The target is a DUF7674 domain-containing protein from Bacteroidota.

Target sequence: MNTHQAAADITATLPELTHEVSRSINLQNPFALIRILTRYTQKMVQQHNTAMAEKCMTLIGRIYTKGDLMIKHAVEDVFVFSMDRITISCTLSERNHLVKNIPAPLYRVYLKQVYKSGM

Starting minibinder: MPPKKISTEVRLKAEEMEKKFIEAAGNPKVSFDELENMVDAYLLYLYSNAESLSPEEFEERLKKARIMLEIIEELKKKQ

Structure prediction before any mutation:
Amino acid sequence: MNTHQAAADITATLPELTHEVSRSINLQNPFALIRILTRYTQKMVQQHNTAMAEKCMTLIGRIYTKGDLMIKHAVEDVFVFSMDRITISCTLSERNHLVKNIPAPLYRVYLKQVYKSGM
Amino acid sequence: MPPKKISTEVRLKAEEMEKKFIEAAGNPKVSFDELENMVDAYLLYLYSNAESLSPEEFEERLKKARIMLEIIEELKKKQ
């Protein structure tokens, strides 16, 4: 899954992002593409829209799993790096629910980043 | 010394992008979207040229990209 294919998956899953995704494709930048999804996920969490936030988590997990090396780097450095900020407005229940839905490979990346930056 | 002659131009370009970010972050007329675009361009450059940097230098540059993102978030909190 290259950047163009990841963009197609995002717009098929979240059609409301079509205009923003089109701009990121013009830049041909996978980091900009994943930033769009990161911002939207944060917005859904801030609005306490748990169903949509879960949909976003499932989507990012699929993109990470199927993504090429550049897409995987974008997910790690844009989305996973932002995870504490994404979840800062969660209630304890919401945070636990979202964390449980994080695919294990992504959660390991998150833990590795937290331990590296804390040291 | 594997990185010795691979990457002088890549290193200099990365440093230029870092300087431009700091200058832009200090300019209140530069939007947060523009700052984020600069970080995303920097990340793309680093990963596209990762083989031209030693592993140690790549990690140092990636850490700077993370600091840039933190700077943007601190600026958003202040206004």

Every structure and binding outcome described here was computed, not measured.

The first trial set E36N+D40A+L43A+L62G against the starting design, and predicted binding favored the start by a wide margin. On the binder's second helix, E36 and D40 had formed salt bridges with target R39 and R35, while L43 rested against target F31. L62, on the third helix, only grazed target D77. The variant could not be placed reliably on the target. Removing charge pairs and hydrophobic bulk together may have been too much.

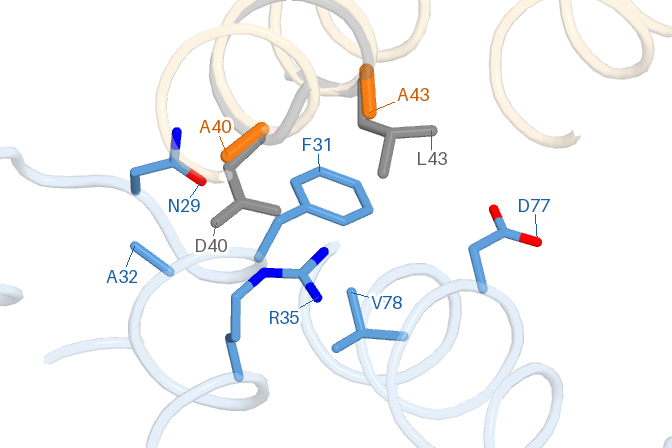
D40A and L43A near target F31 and R35, with the variant laid onto the earlier pose, old side chains gray, new ones orange and target residues blue. Dashes in these pictures mark polar contacts in a single prediction; the text follows the consensus of the predictions, so the two can differ.

Trial 2 made the swaps L44F+E57D+E70L, and the prediction was a gain of affinity. Binder L44 had touched target N29 and F31, and the broader phenylalanine also reached Q28, P30 and M70. Binder L70 kept the contact with target F81, plausibly a better partner for leucine than for a charged glutamate. Position 57 stayed out of contact. The ring and the leucine are both likely contributors, and all three swaps entered the working design.

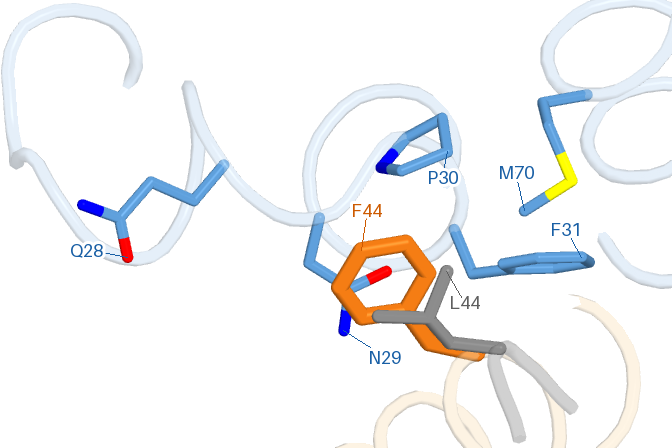
L44F beside target Q28, N29, P30, F31 and M70.

After E36S+D40I+L43Y in trial 3, predicted affinity decreased relative to the working design. Serine and isoleucine gave up the salt bridges to target R39 and R35. Binder S36 offered hydrogen bonds instead, but I40 also lost the backbone hydrogen bond to target N29. Binder Y43 extended from target F31 to D77. The added bulk apparently did not make up for the lost polar contacts.

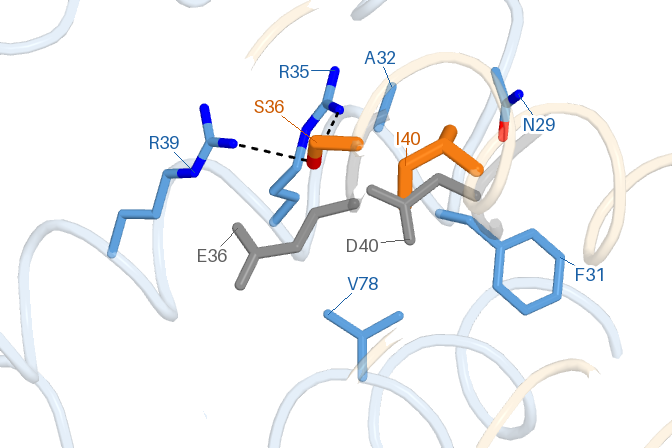
D40I and E36S near target N29, F31, R35 and R39.

In trial 4, Y47A+R66M+E73Q lowered predicted binding sharply, leaving no trustworthy model of the complex. Binder Y47 had lain against target F31, M70 and H73 and hydrogen bonded to D77, and alanine has neither the ring nor the hydroxyl for that job. Binder R66 had touched target F81, and E73 had paired with target R85. The tyrosine is a natural suspect, though it was never swapped alone.

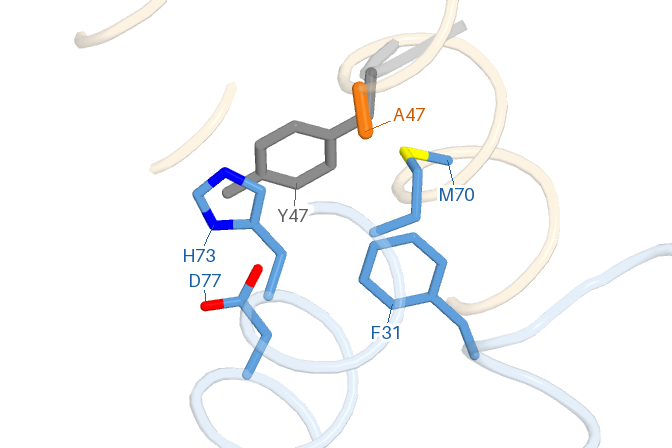
Y47A beside target F31, M70, H73 and D77.

When it came to N37D+D40G+L69I in trial 5, modelled binding got much worse. Glycine at binder position 40 kept the backbone bond to target N29 but had no side chain to meet F31 or R35. Binder D37 took over the R35 salt bridge, and I69 touched target F81 as leucine had. Glycine tends to destabilize helices, which may have added to the cost of the lost packing.

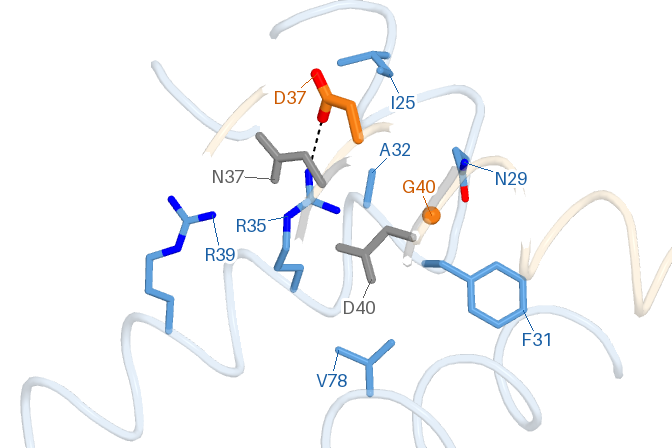
D40G and N37D near target I25, N29, F31 and R35.

Trial 6 compared D33E+Y45F+L69I with the working design, and predicted binding was roughly a tie. Binder E33 preserved the salt bridge to target R39, though not the backbone hydrogen bond. Position 45 made no lasting contact, and I69 still met target F81. These conservative swaps left the chemistry much as it was, and they were not kept.

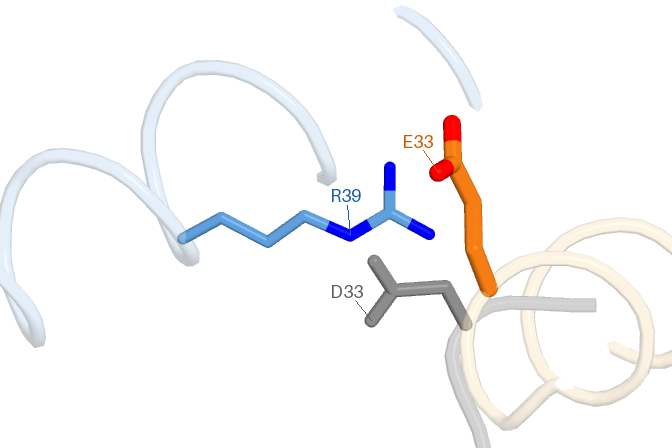
D33E beside target R39.

For D40G+L43F+S48G+L69Q in trial 7, the predicted outcome was a loss of affinity. Binder G40 again lost contact with target F31 and R35, and G48 put another glycine in the same helix. Binder F43 reached target D77, while Q69 hydrogen bonded to that residue's backbone and stayed against F81. The new contacts seemingly could not offset a barer, more flexible second helix.

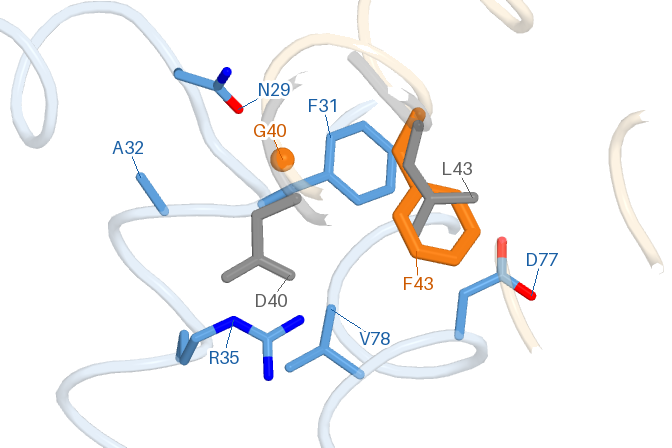
D40G and L43F near target F31, R35 and D77.

Predicted affinity fell following D40A+F44L+K76E in trial 8. Returning binder position 44 to leucine surrendered target Q28, P30 and M70. Binder A40 lost the R35 salt bridge but kept the N29 backbone bond and fitted against F31 and A32. Binder E76 found no stable partner. The shrunken footprint at 44 is a plausible cause, consistent with trial 2.

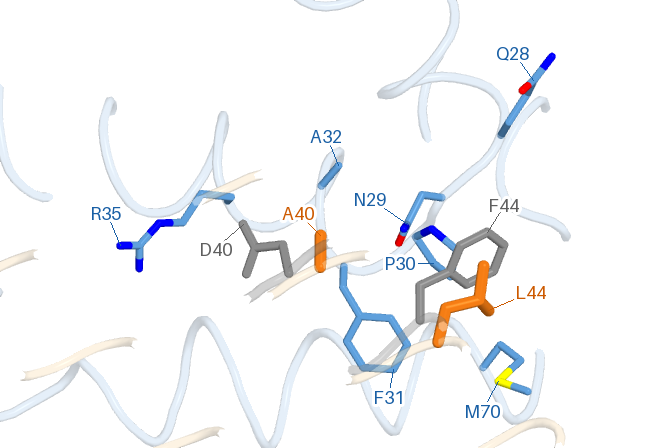
F44L and D40A near target N29, P30, F31, A32 and M70.

In trial 9, D33N+A41S+L43I+F44M cut predicted binding steeply. Neutral N33 on the binder lost the salt bridge and backbone bond to target R39. Binder S41 only brushed target N29, like the alanine before it, and I43 still touched F31. M44 kept the phenylalanine's partners except Q28, though a flexible chain may fit them less snugly than a flat ring. The contacts only partly explain so large a drop.

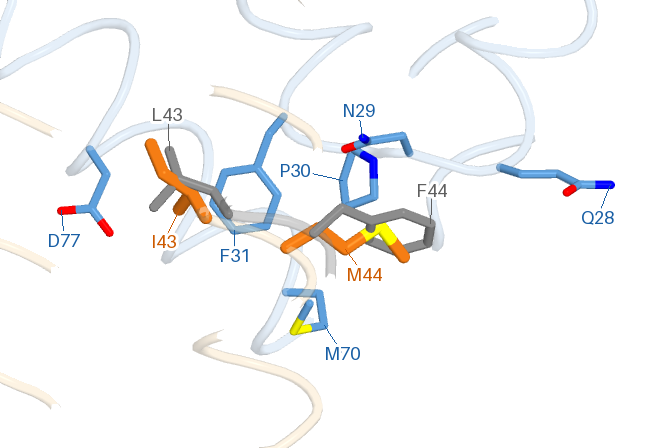
F44M and L43I near target Q28, P30, F31 and M70.

As for F44M+R66N+L70M in trial 10, binding was predicted to get far worse. Binder M44 again missed target Q28, and the hydrogen bonds from binder D33 and N37 to target R39 disappeared. On the third helix, N66 and M70 both still touched target F81, although N66 was shorter and uncharged. Methionine at 44 had now appeared in two large losses, always alongside other swaps.

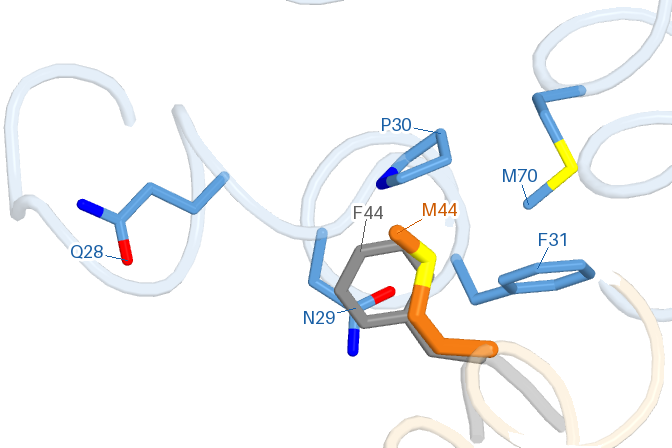
F44M beside target Q28, N29, P30, F31 and M70.

Trial 11 put D40A+L43Q+R66K up against the working design, and the predicted advantage went to the variant. Binder A40 sat against target F31 and A32 and kept the N29 backbone bond. Target R35, having lost the aspartate, paired with binder E36 and hydrogen bonded to N37. Binder Q43 retained the F31 contact, and K66 reached target D77 as well as F81, bringing a positive charge to an acid. D40A had also been part of two losses, so its company evidently mattered. All three swaps were carried forward.

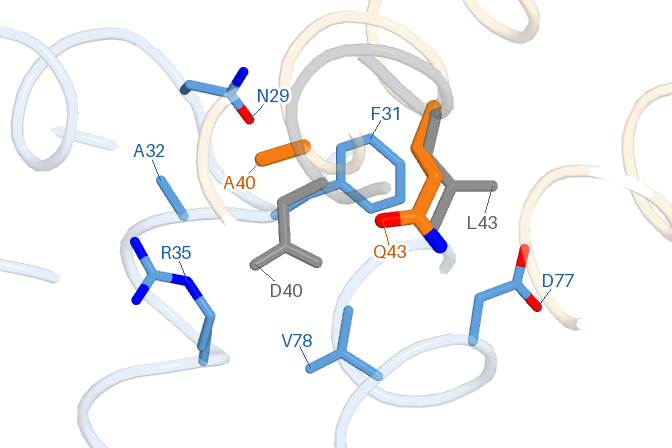
D40A and L43Q near target N29, F31, A32 and R35.

Trial 12 brought D33P+N37H+L70M and a predicted loss of affinity. Binder D33, by now paired with target R23, gave way to a proline with no lasting contact. Binder H37 stayed against target I25 but lost the asparagine's hydrogen bond to R35, while methionine at 70 still met target F81. Weaker attachment to the target's arginines probably contributed.

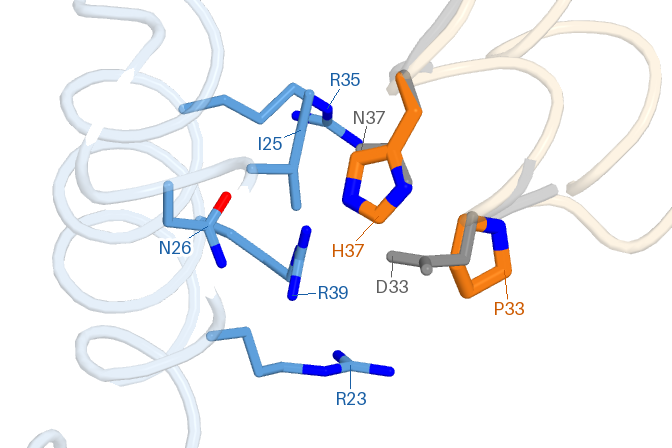
N37H and D33P near target R23, I25 and R35.

With E36A+F44E+L70M+E73G in trial 13, predicted affinity decreased greatly. Binder A36 lost the salt bridges to target R35 and R39, and G73 let go of target R85. Binder E44 hydrogen bonded to target N29, but it lost P30 and placed a charge against hydrophobic F31 and M70. Methionine at binder position 70 kept the F81 contact. Both the charge pairing and the hydrophobic fit seem to have suffered.

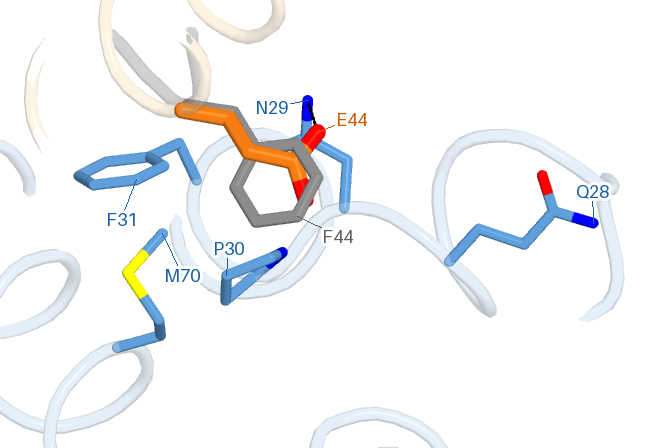
F44E beside target N29, P30, F31 and M70.

In trial 14, R11K+D33E+N37D+A40D lowered predicted binding. Binder D40 regained its salt bridge to target R35, but E36 lost its own. Binder E33 left target R23 for R39, and D37 left I25 and R35 to pair with R39 too. Position 11 was out of contact. The extra acids may simply have competed for the same arginines.

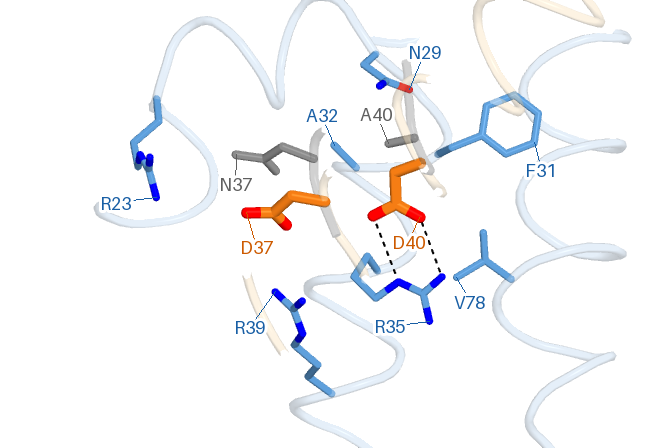
A40D and N37D near target R23, R35 and R39.

When it came to I22A+E36N+L69I+K76E in trial 15, predicted binding got better. Binder N36 traded its salt bridges for a hydrogen bond to target R35, and E76, where lysine had made no lasting contact, paired with target R39. Binder I69 stayed on target F81, L70 now also reached R85, and position 22 remained clear of the target. E76 had found no partner in trial 8, when binder E36 was present, so removing that acid may have freed R39. All four swaps joined the working design.

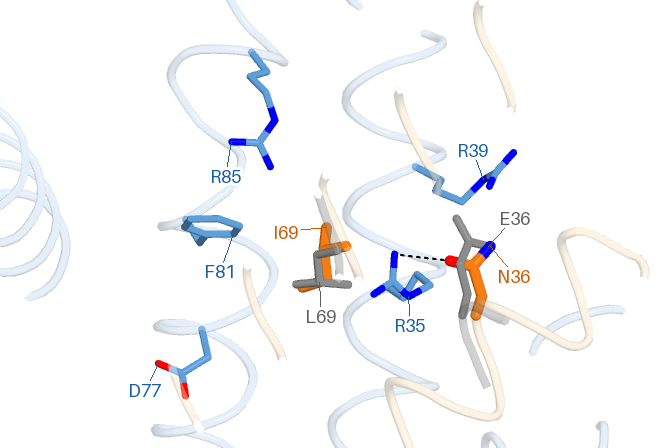
E36N and L69I near target R35, R39 and F81.

Trial 16 matched N27D+F44Y+P55K against the working design and ended in a predicted near tie. Binder Y44 covered target N29, P30, F31 and M70 just as phenylalanine had, suggesting that either ring suits this patch. Binder positions 27 and 55 made no lasting contact. The working design was unchanged.

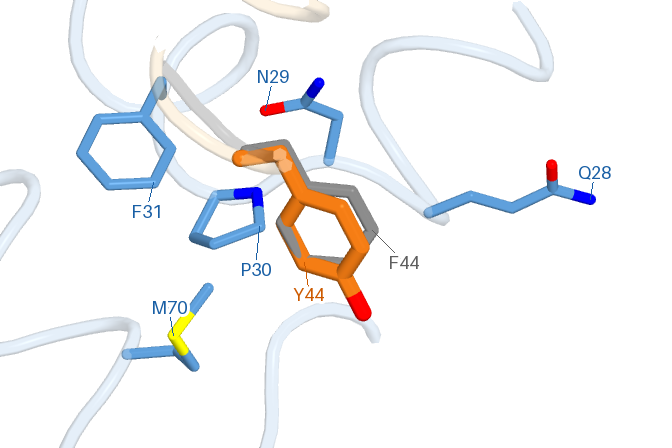
F44Y beside target N29, P30, F31 and M70.

For I69K+L70I+E73Q+E76D in trial 17, the prediction was reduced affinity. Binder Q73 lost the salt bridge to target R85, the shorter D76 no longer reached R39, and I70 lost R85 and only skimmed F81. Binder K69 hydrogen bonded to the backbone of target D77, but K66 lost its salt bridge to that residue. The third helix appeared to loosen along its length.

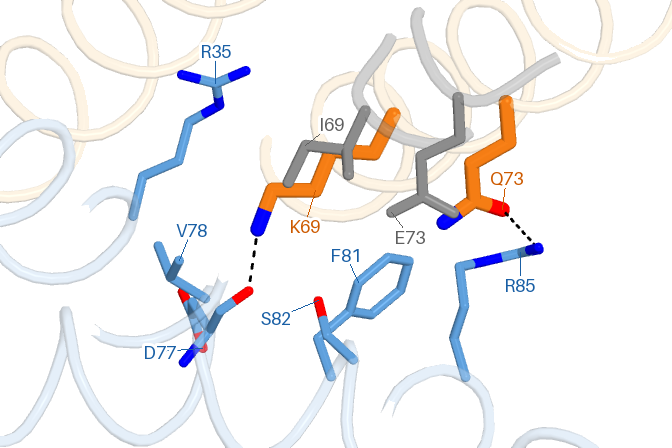
I69K and E73Q near target D77, F81 and R85.

Predicted affinity dropped heavily after N36R+L70I+E76K in trial 18. Binder R36 put a positive charge close to target R35 and R39, and K76 gave up the R39 salt bridge. Binder I70 kept target F81 but lost R85. Repulsion and the missing charge pair together offer a likely explanation.

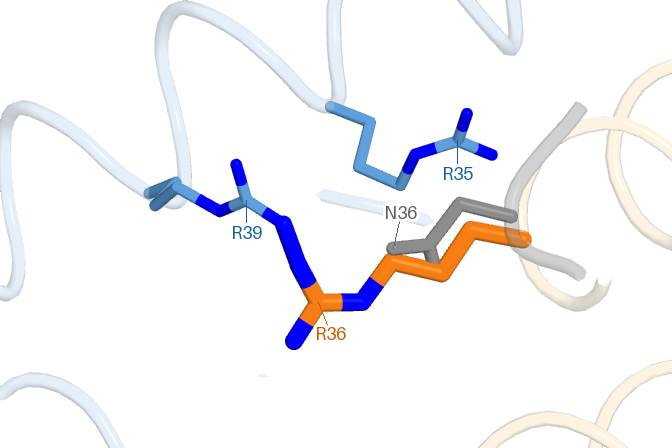
N36R beside target R35 and R39.

In trial 19, A40D+K66R+E76K lowered predicted binding by a large margin. Binder D40 paired with target R35 again, but R66 lost the lysine's salt bridge to target D77 and K76 lost the glutamate's to R39. Binder D33 shifted from target R23 to R39. The restored pairing at 40 apparently could not replace the third helix's contacts.

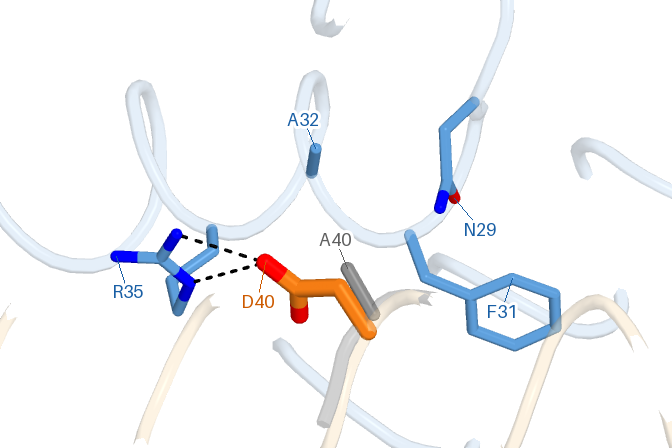
A40D beside target N29, F31, A32 and R35.

The best design came from trial 15 and combined the swaps of trials 2, 11 and 15. It was predicted to bind far better than the start, with a confidently modelled interface.

Final sequence: MPPKKISTEVRLKAEEMEKKFAEAAGNPKVSFDELNNMVAAYQFYLYSNAESLSPEDFEERLKKAKIMILIIEELEKKQ

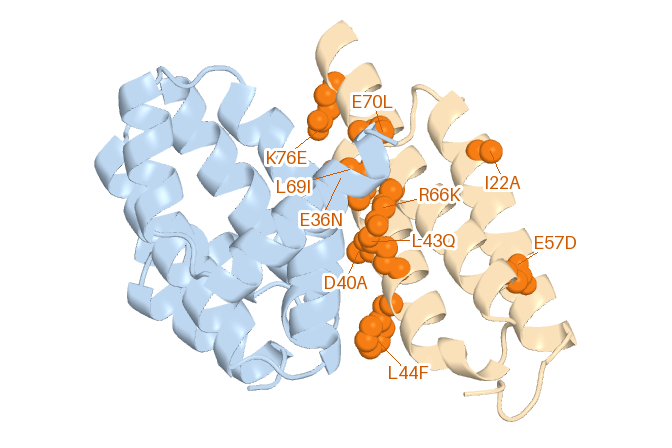
The final complex, with the target pale blue, the binder pale orange and side chains that differ from the start shown as orange spheres.

Since swaps always came in groups, the preferences at single positions are inferences. Around target F31, the predictions favor phenylalanine or tyrosine at binder position 44, with Y47 spanning target F31, M70, H73 and D77. A small alanine at 40 suits target F31 and A32 when accompanied by Q43 and K66. On the third helix, they favor lysine at 66 to pair with target D77, and isoleucine or leucine at 69 with leucine at 70 to cover target F81.

For the target's arginines, the predictions favor well-spaced partners: binder D33 for R23, E76 for R39, E73 for R85 and a neutral N36 for R35, with N37 resting on target I25. They disfavor a positive charge at binder position 36 or 76, extra acids crowded at 37 and 40, glycine at 40, and the loss of the ring at 44 or 47.